Biochemist: The target is a Clostridiaceae transporter, possibly just one domain: MKKRFMIEQCRRLGIIHQEESEELKQEDELNSKWLIIHNDGHKELMNDFVKFLKSTDNEEKRVAKKWLKKSIKKSNDIIKKLDAKYNDFVNDEVMNQEDERIYHMNDGAICIAYTLINIIDKSKYISKLK

The starting binder is a 120-residue nanobody: DVQLVESGGGLVQPGGSLRLSCAASGDISYVVQRGWYRQAPGKQRELVATIDKMQTGVYADSVKGRFTISRDNAKNTVYLQMNSLRPEDTAVYYCNAVDMLGSVRRKQYWGQGTLVTVSS

Predicted complex (target, then binder):
């Protein structure tokens, strides 16, 4: 896997998510802020992943995927703690604003991490075309 | 792709109750939010309620306290329990799913709608 390809994918996705978040700010919808925070979770994970890719000479797919899976586990552990804290409040809006922000940030990080894993898995096909 | 199928609409007297269902099929791995919107004749479509993966519900002020959104993850189904129905709740109700896969812009999926009529 070429790390330059993955860095460019993160850059392109960042532009898409930024434009979407600007559109969401203009929409007068009840949940727009949580969708924006979800996109902030995408951005934060991708920034950290790009830093990781730049810090290593190893371009093996398994190394990049291991980093992403470790990040997924970390975010899942955070969400699991939130779920346990609010377990008795299913379908209740008593979750405080900070915990809800943390949830949406980490859910966004998990979603983009899986997307990046899928892109890595398909990069073998793209490399063969070169 | 996600397909959404609504059911449970109908005619009800004021003060009555209905439960709407929205079954989802297809790849829902990146669906981060499910919800219900409604559109009354001559009105713009408005948000009624949403629910996230943590089952946190958000409600429009006009339905708060009367409507409850819930989900059954085993059936991939979202429900809208509508109590104390009023004539102004008459509308076509649409279920919605928001997919934030991240490889593209967010994608919204919509059901075909189910009519709720509250006759005075």
């Amino acid at each position: 896997m070429k790390k330059r390809f993955m860095i460019e994918q993160c850059r392109r996705l960042g532009i898409i998510h930024q434009e979407e978040s600007e559109e969401l700010k203009q929409e007068d919808e009840l949940n727009s802020k949580w969708l924006i925070i979800h996109n902030d979770g995408h951005k934060e994970l991708m920034n950290d992943f790009v830093k990781f890719l730049k810090s290593t000479d190893n371009e093996e797919k398994r190394v990049a995927k291991k980093w992403l899976k470790k990040s997924i586990k970390k975010s899942n552990d955070i969400i699991k703690k939130l779920d346990a804290k609010y377990n008795d409040f299913v379908n209740d809006e008593v979750m405080n604003q900070e915990d809800e922000r943390i949830y949406h940030m980490n859910d966004g990080a998990i979603c983009i991490a899986y997307t990046l894993i899928n892109i890595i898995d398909k990069s073998k096909y793209i490399s063969k075309l070169k | 792709d996600v397909q959404l199928v609504e059911s449970g609409g109908g005619l009800v007297q004021p003060g009555g109750s209905l439960r709407l269902s929205c079954a989802a099929s297809g790849d829902i791995s990146y669906v981060v939010q499910r919800g219900w919107y409604r559109q009354a004749p001559g009105k713009q479509r408005e948000l009624v309620a949403t629910i996230d993966k943590m089952q946190t519900g958000v409600y429009a002020d006009s339905v708060k306290g009367r409507f409850t959104i819930s989900r059954d993850n085993a059936k991939n189904t979202v429900y809208l329990q509508m109590n104390s129905l009023r004539p102004e709740d008459t509308a076509v109700y649409y279920c919605n799913a928001v997919d934030m896969l991240g490889s593209v812009r967010r994608k919204q999926y919509w059901g075909q709608g189910t009519l709720v009529t509250v006759s005075s």

How does it sit?

Structural biologist: All structures and outcomes here come from comparing computed predictions, not from measurement. Numbering is sequential along each chain, without an antibody scheme. The nanobody lies across a largely helical surface, where its Lys53, Arg105 and Arg106 form salt bridges with acidic residues. Its Met54 nestles against target Leu82, Asp83, Met95 and Tyr103, and its Met100 against target Leu35 and His38.

Biochemist: What does the first trial, Thr56Leu+Arg106Tyr, do?

Structural biologist: Binder Thr56, in CDR2, grazes target Met95 and Glu100; Arg106, in CDR3, contacts target Glu20 and Leu24 and pairs with Glu27. The variant ranks worse than the start. It has no reliable pose, though leucine may be a poor neighbour for charged Glu100.

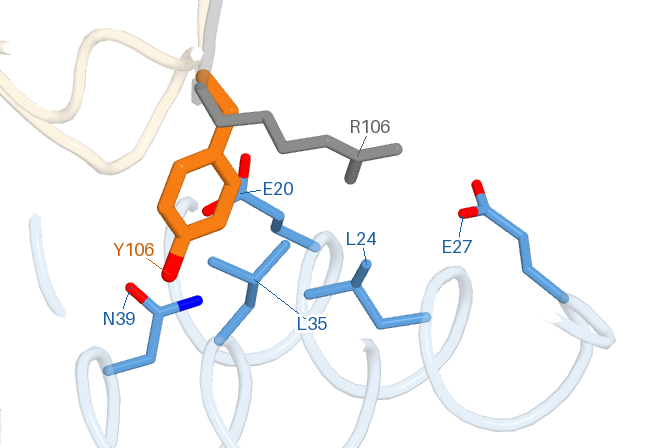
Arg106Tyr overlaid on the earlier pose, with the old side chain gray, the new orange, and target residues including Glu20, Leu24 and Glu27 blue. Dashes in these pictures mark polar contacts in a single prediction; the text counts only contacts that most of the models share.

Biochemist: And Gly102Ala+Arg106Tyr?

Structural biologist: Gly102, also in CDR3, hydrogen-bonds through its backbone to target His17. The ranking is about level, so the start remains the running best. Alanine keeps that bond and adds packing against target Cys111, Ile112 and Thr115. Tyrosine retains the Glu20 and Leu24 contacts but loses the salt bridge, so gains and losses may cancel.

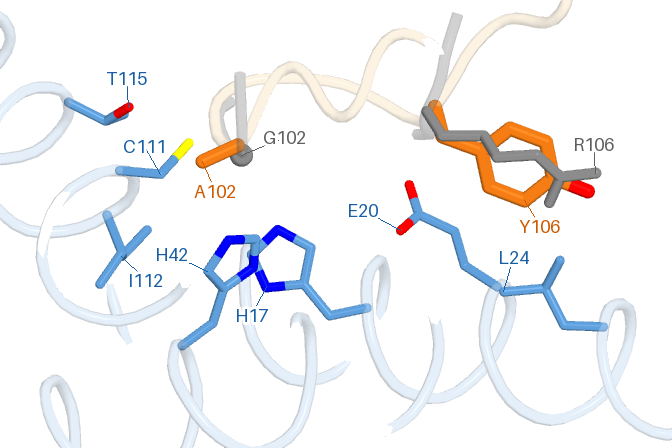
Gly102Ala+Arg106Tyr near target His17, Glu20, Leu24 and Cys111.

Biochemist: What about Gly57Arg+Arg106Val?

Structural biologist: Binder Gly57 has no steady partner, while Arg106 reaches target Glu27. This ranks worse. Its placement is uncertain; valine may be too short to cover target Glu20 and Leu24.

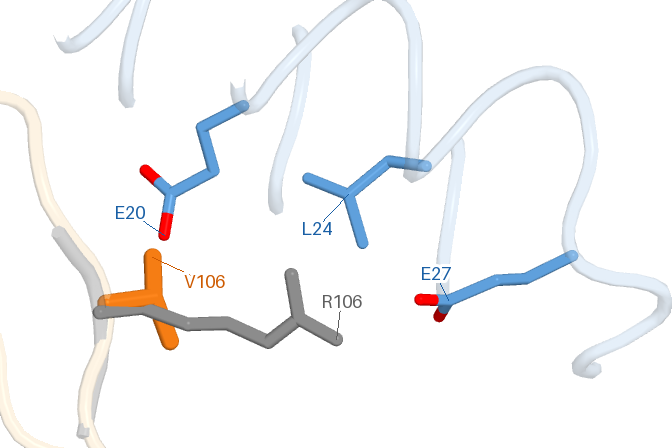
Arg106Val overlaid on the earlier pose, beside target Glu20, Leu24 and Glu27.

Biochemist: How does Tyr30Ser+Met54Tyr fare?

Structural biologist: Tyr30, in CDR1, rests on target Cys111, and Met54 sits by target Leu82 and Tyr103. The pair ranks worse, with no dependable pose. Serine may sacrifice packing, or a rigid ring may not fit where flexible methionine does.

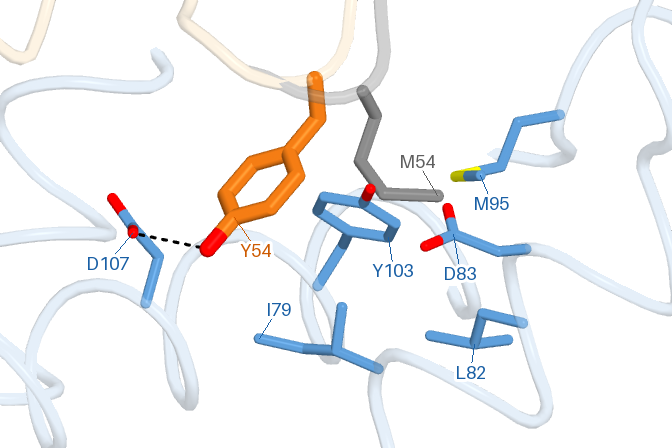
Met54Tyr among target Leu82, Asp83, Met95 and Tyr103.

Biochemist: And Asp52Leu+Met100Leu?

Structural biologist: Binder Asp52 touches target His104, close to the like charge of Glu100; Met100 covers target Leu35 and His38. These substitutions rank worse and leave the pose unresolved. Any relief of repulsion may be outweighed by losing aspartate's polarity or methionine's reach.

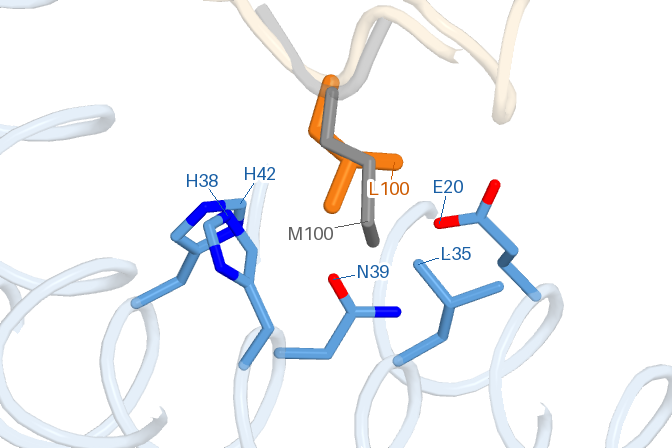
Met100Leu beside target Leu35 and His38.

Biochemist: What happens with Arg105Thr+Arg106Ser?

Structural biologist: Binder Arg105 pairs with target Glu19 and Glu23, and Arg106 with Glu27. Replacing both ranks worse. The new contacts are uncertain, but short, neutral side chains probably offer this acidic helix too little charge or packing.

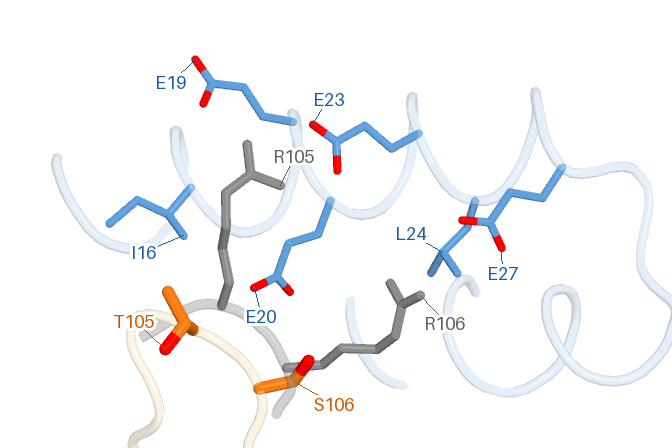
Arg105Thr+Arg106Ser facing target Glu19, Glu20, Glu23 and Glu27.

Biochemist: And Thr56Asn+Arg106Gly?

Structural biologist: Binder Thr56 skims target Glu100, while Arg106 lies along target Glu20 and Leu24. The result ranks worse, without a trustworthy pose. Glycine removes the packing side chain and may loosen CDR3.

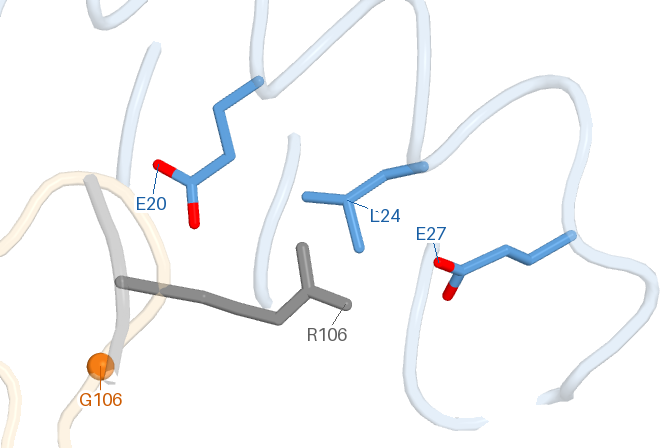
Arg106Gly near target Glu20, Leu24 and Glu27.

Biochemist: What of Gln55Val+Val58Asn, in CDR2?

Structural biologist: Gln55 makes no consistent contact, and Val58 leans on target Leu30. This trial ranks worse. No clear pose emerges, but polar asparagine plausibly suits that leucine less than valine does.

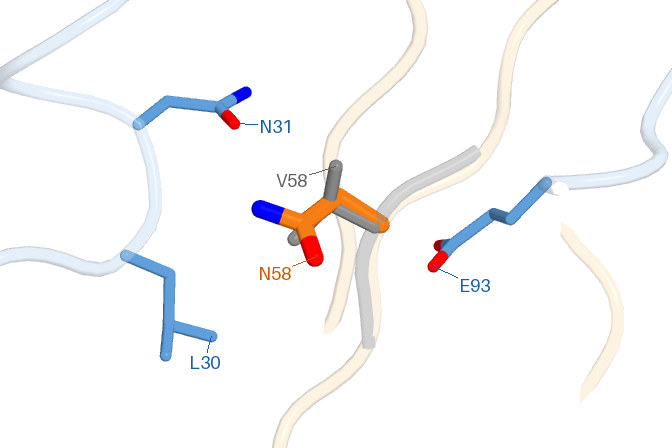
Val58Asn overlaid on the earlier pose, near target Leu30 and Asn31.

Biochemist: And Thr56Arg+Arg106Tyr?

Structural biologist: Binder Thr56 only brushes target Met95 and Glu100, and Arg106 bridges to target Glu27. The combination ranks better and becomes the running best. Arg56 packs against Glu100 and forms a salt bridge with it, while Tyr106 keeps the backbone bond to target Glu20 and the packing against Glu20 and Leu24. The first trial differs only in having leucine at 56, which points to the new charge pair.

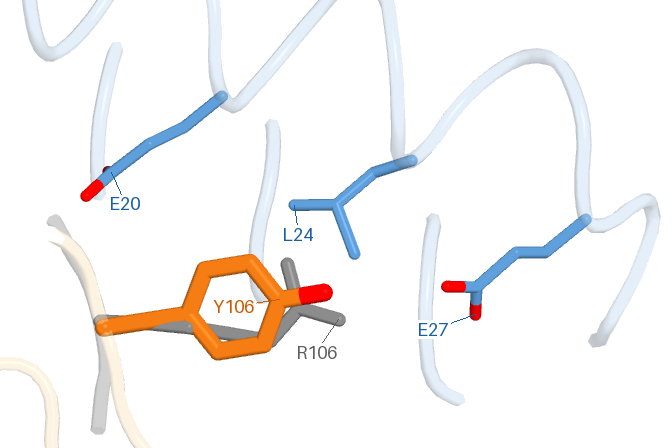
Arg106Tyr beside target Glu20, Leu24 and Glu27.

Biochemist: From there, what does Asp52Ile+Val98Thr do?

Structural biologist: Binder Asp52 now hydrogen-bonds to target His104, and Val98, in CDR3, touches target Leu35. The variant ranks far worse and cannot be placed reliably. Isoleucine's side chain cannot make that bond, and threonine brings polarity to a nonpolar contact; either could matter.

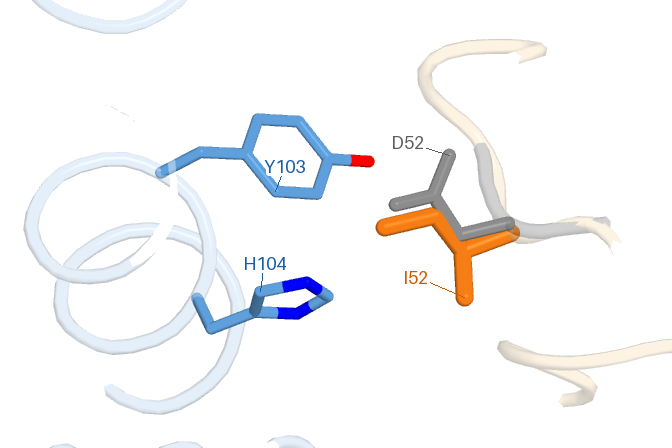
Asp52Ile overlaid on the earlier pose, beside target Tyr103 and His104.

Biochemist: And Val32Ile+Asp52Leu?

Structural biologist: Val32, in CDR1, meets target His38, and Asp52 holds target His104. This too ranks far worse, with its pose unsettled. Every hydrophobic replacement of Asp52 accompanies a decline, suggesting its polarity matters, although none is tested alone.

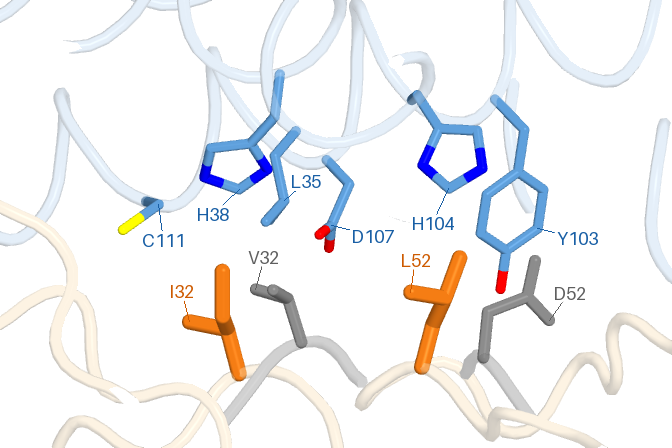
Val32Ile+Asp52Leu near target His38, Tyr103 and His104.

Biochemist: How about Val98Ile+Gln108His?

Structural biologist: Binder Val98 contacts target Leu35, while Gln108 has no regular partner. The pair ranks worse than the running best. Without a credible pose, contacts cannot explain why.

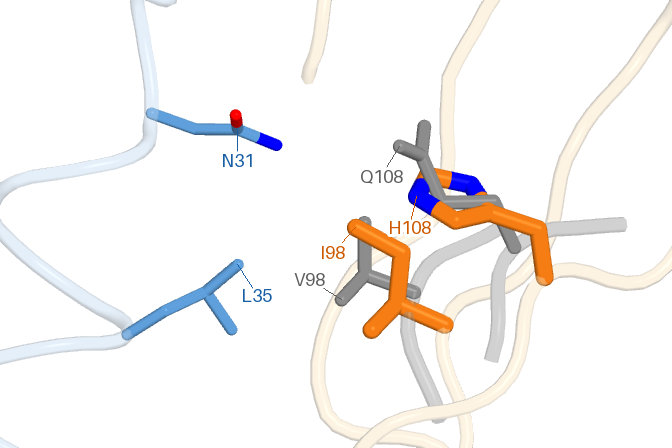
Val98Ile+Gln108His with target Asn31 and Leu35.

Biochemist: And Val58Pro+Arg105Tyr?

Structural biologist: Binder Val58 touches target Leu30; Arg105 here lies against target Glu20 and pairs with Glu23. Together the substitutions rank far worse. The pose is doubtful, but proline could distort the backbone, and tyrosine gives up the positive charge.

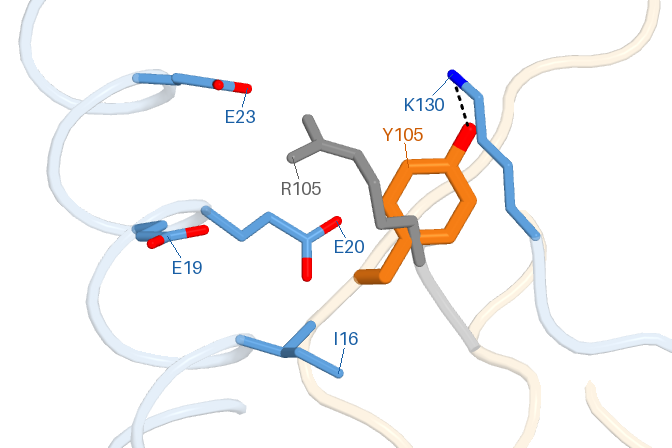
Arg105Tyr near target Ile16, Glu19, Glu20 and Glu23.

Biochemist: What comes of Gln33Leu+Thr50Ser?

Structural biologist: Gln33, in CDR1, rests against target Asn31, which Thr50, in CDR2, scarcely reaches. This ranks better, and both substitutions carry forward. Leu33 packs against target Asn31, Trp34 and Leu35, while Ser50 hydrogen-bonds to Asn31. Binder Tyr30 also gains target Tyr114, and Asp52 gains target Trp34 and Tyr103. Leucine seems to supply nonpolar surface while serine satisfies the amide, but their contributions cannot be separated.

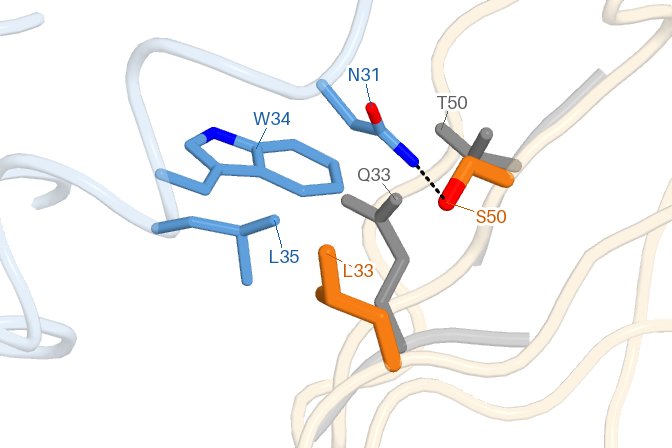
Gln33Leu+Thr50Ser beside target Asn31, Trp34 and Leu35.

Biochemist: And Val98Ile+Val104Ala, in CDR3?

Structural biologist: Val98 sits on target Leu35, and Val104 grazes target Ile16 and Glu20. Ranking better, this becomes the running best. Ile98 still meets Leu35, Ala104 lightly touches target Ile16 and His17, and binder Arg105 gains packing against Ile16. Alanine may make room for that arginine. Since Val98Ile also appears in a worse-ranking pair, its effect may depend on context.

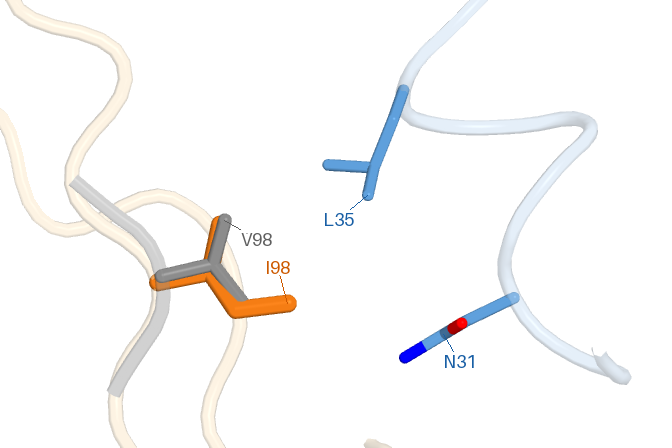
Val98Ile beside target Asn31 and Leu35.

Biochemist: What about Ser50Thr+Gly57Thr?

Structural biologist: Binder Ser50 hydrogen-bonds to target Asn31, and Gly57 just reaches target Trp34. The variant ranks far worse. Thr50 loses the bond, and Thr57 finds no steady contact. Binder Leu33 and Asp52 both lose Trp34, and Asp52 loses its hydrogen bond to target His104. Added branching at either position may shift this whole patch.

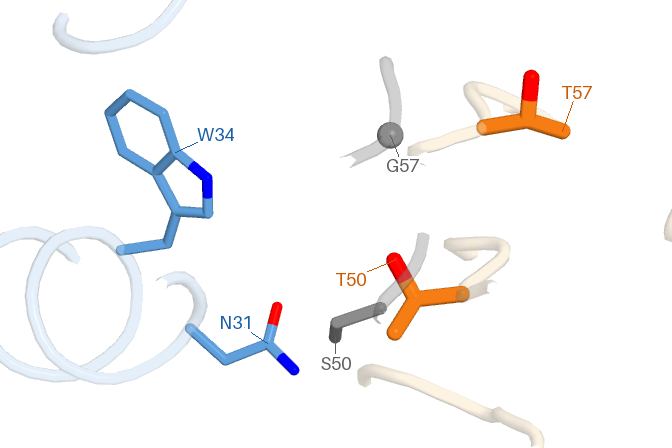
Ser50Thr+Gly57Thr near target Asn31 and Trp34.

Biochemist: Which design is best overall?

Structural biologist: The one carrying Gln33Leu+Thr50Ser+Thr56Arg+Val98Ile+Val104Ala+Arg106Tyr. It ranks far better than the start, with moderate confidence in its predicted interface. Its sequence is: DVQLVESGGGLVQPGGSLRLSCAASGDISYVVLRGWYRQAPGKQRELVASIDKMQRGVYADSVKGRFTISRDNAKNTVYLQMNSLRPEDTAVYYCNAIDMLGSARYKQYWGQGTLVTVSS

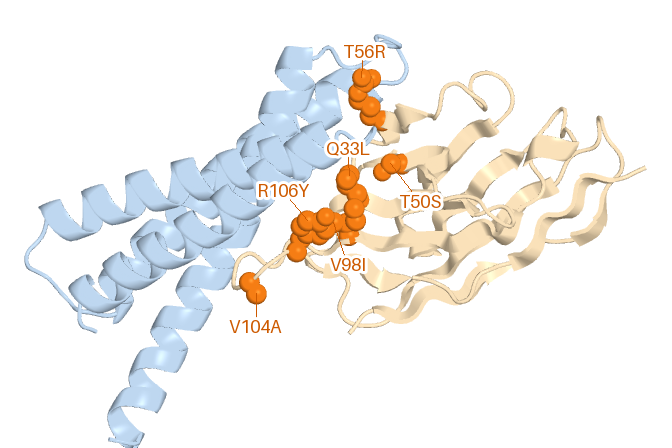
The final complex, with the target pale blue, the binder pale orange and side chains that differ from the start as orange spheres.

Biochemist: So what does this target want from a binder?

Structural biologist: The predictions favor positive side chains facing its acidic patches: binder Lys53 at target Asp107, Arg56 at Glu100, and Arg105 at Glu19 and Glu23. Binder position 106 can do without charge when tyrosine covers target Glu20 and Leu24.

They also favor nonpolar packing, with binder Leu33, Val58, Ile98 and Met100 spread over target Leu30, Trp34, Leu35 and His38, and binder Met54 against target Leu82 and Tyr103. Small polar residues complete the fit: binder Ser50 bonds to target Asn31, and Asp52 to target His104.

They argue against hydrophobic residues at binder position 52, short ones at 106, losing the charge at 105, asparagine or proline at 58, and extra bulk at 50 or 57. Every trial changes two residues, so these single-position preferences remain inferences.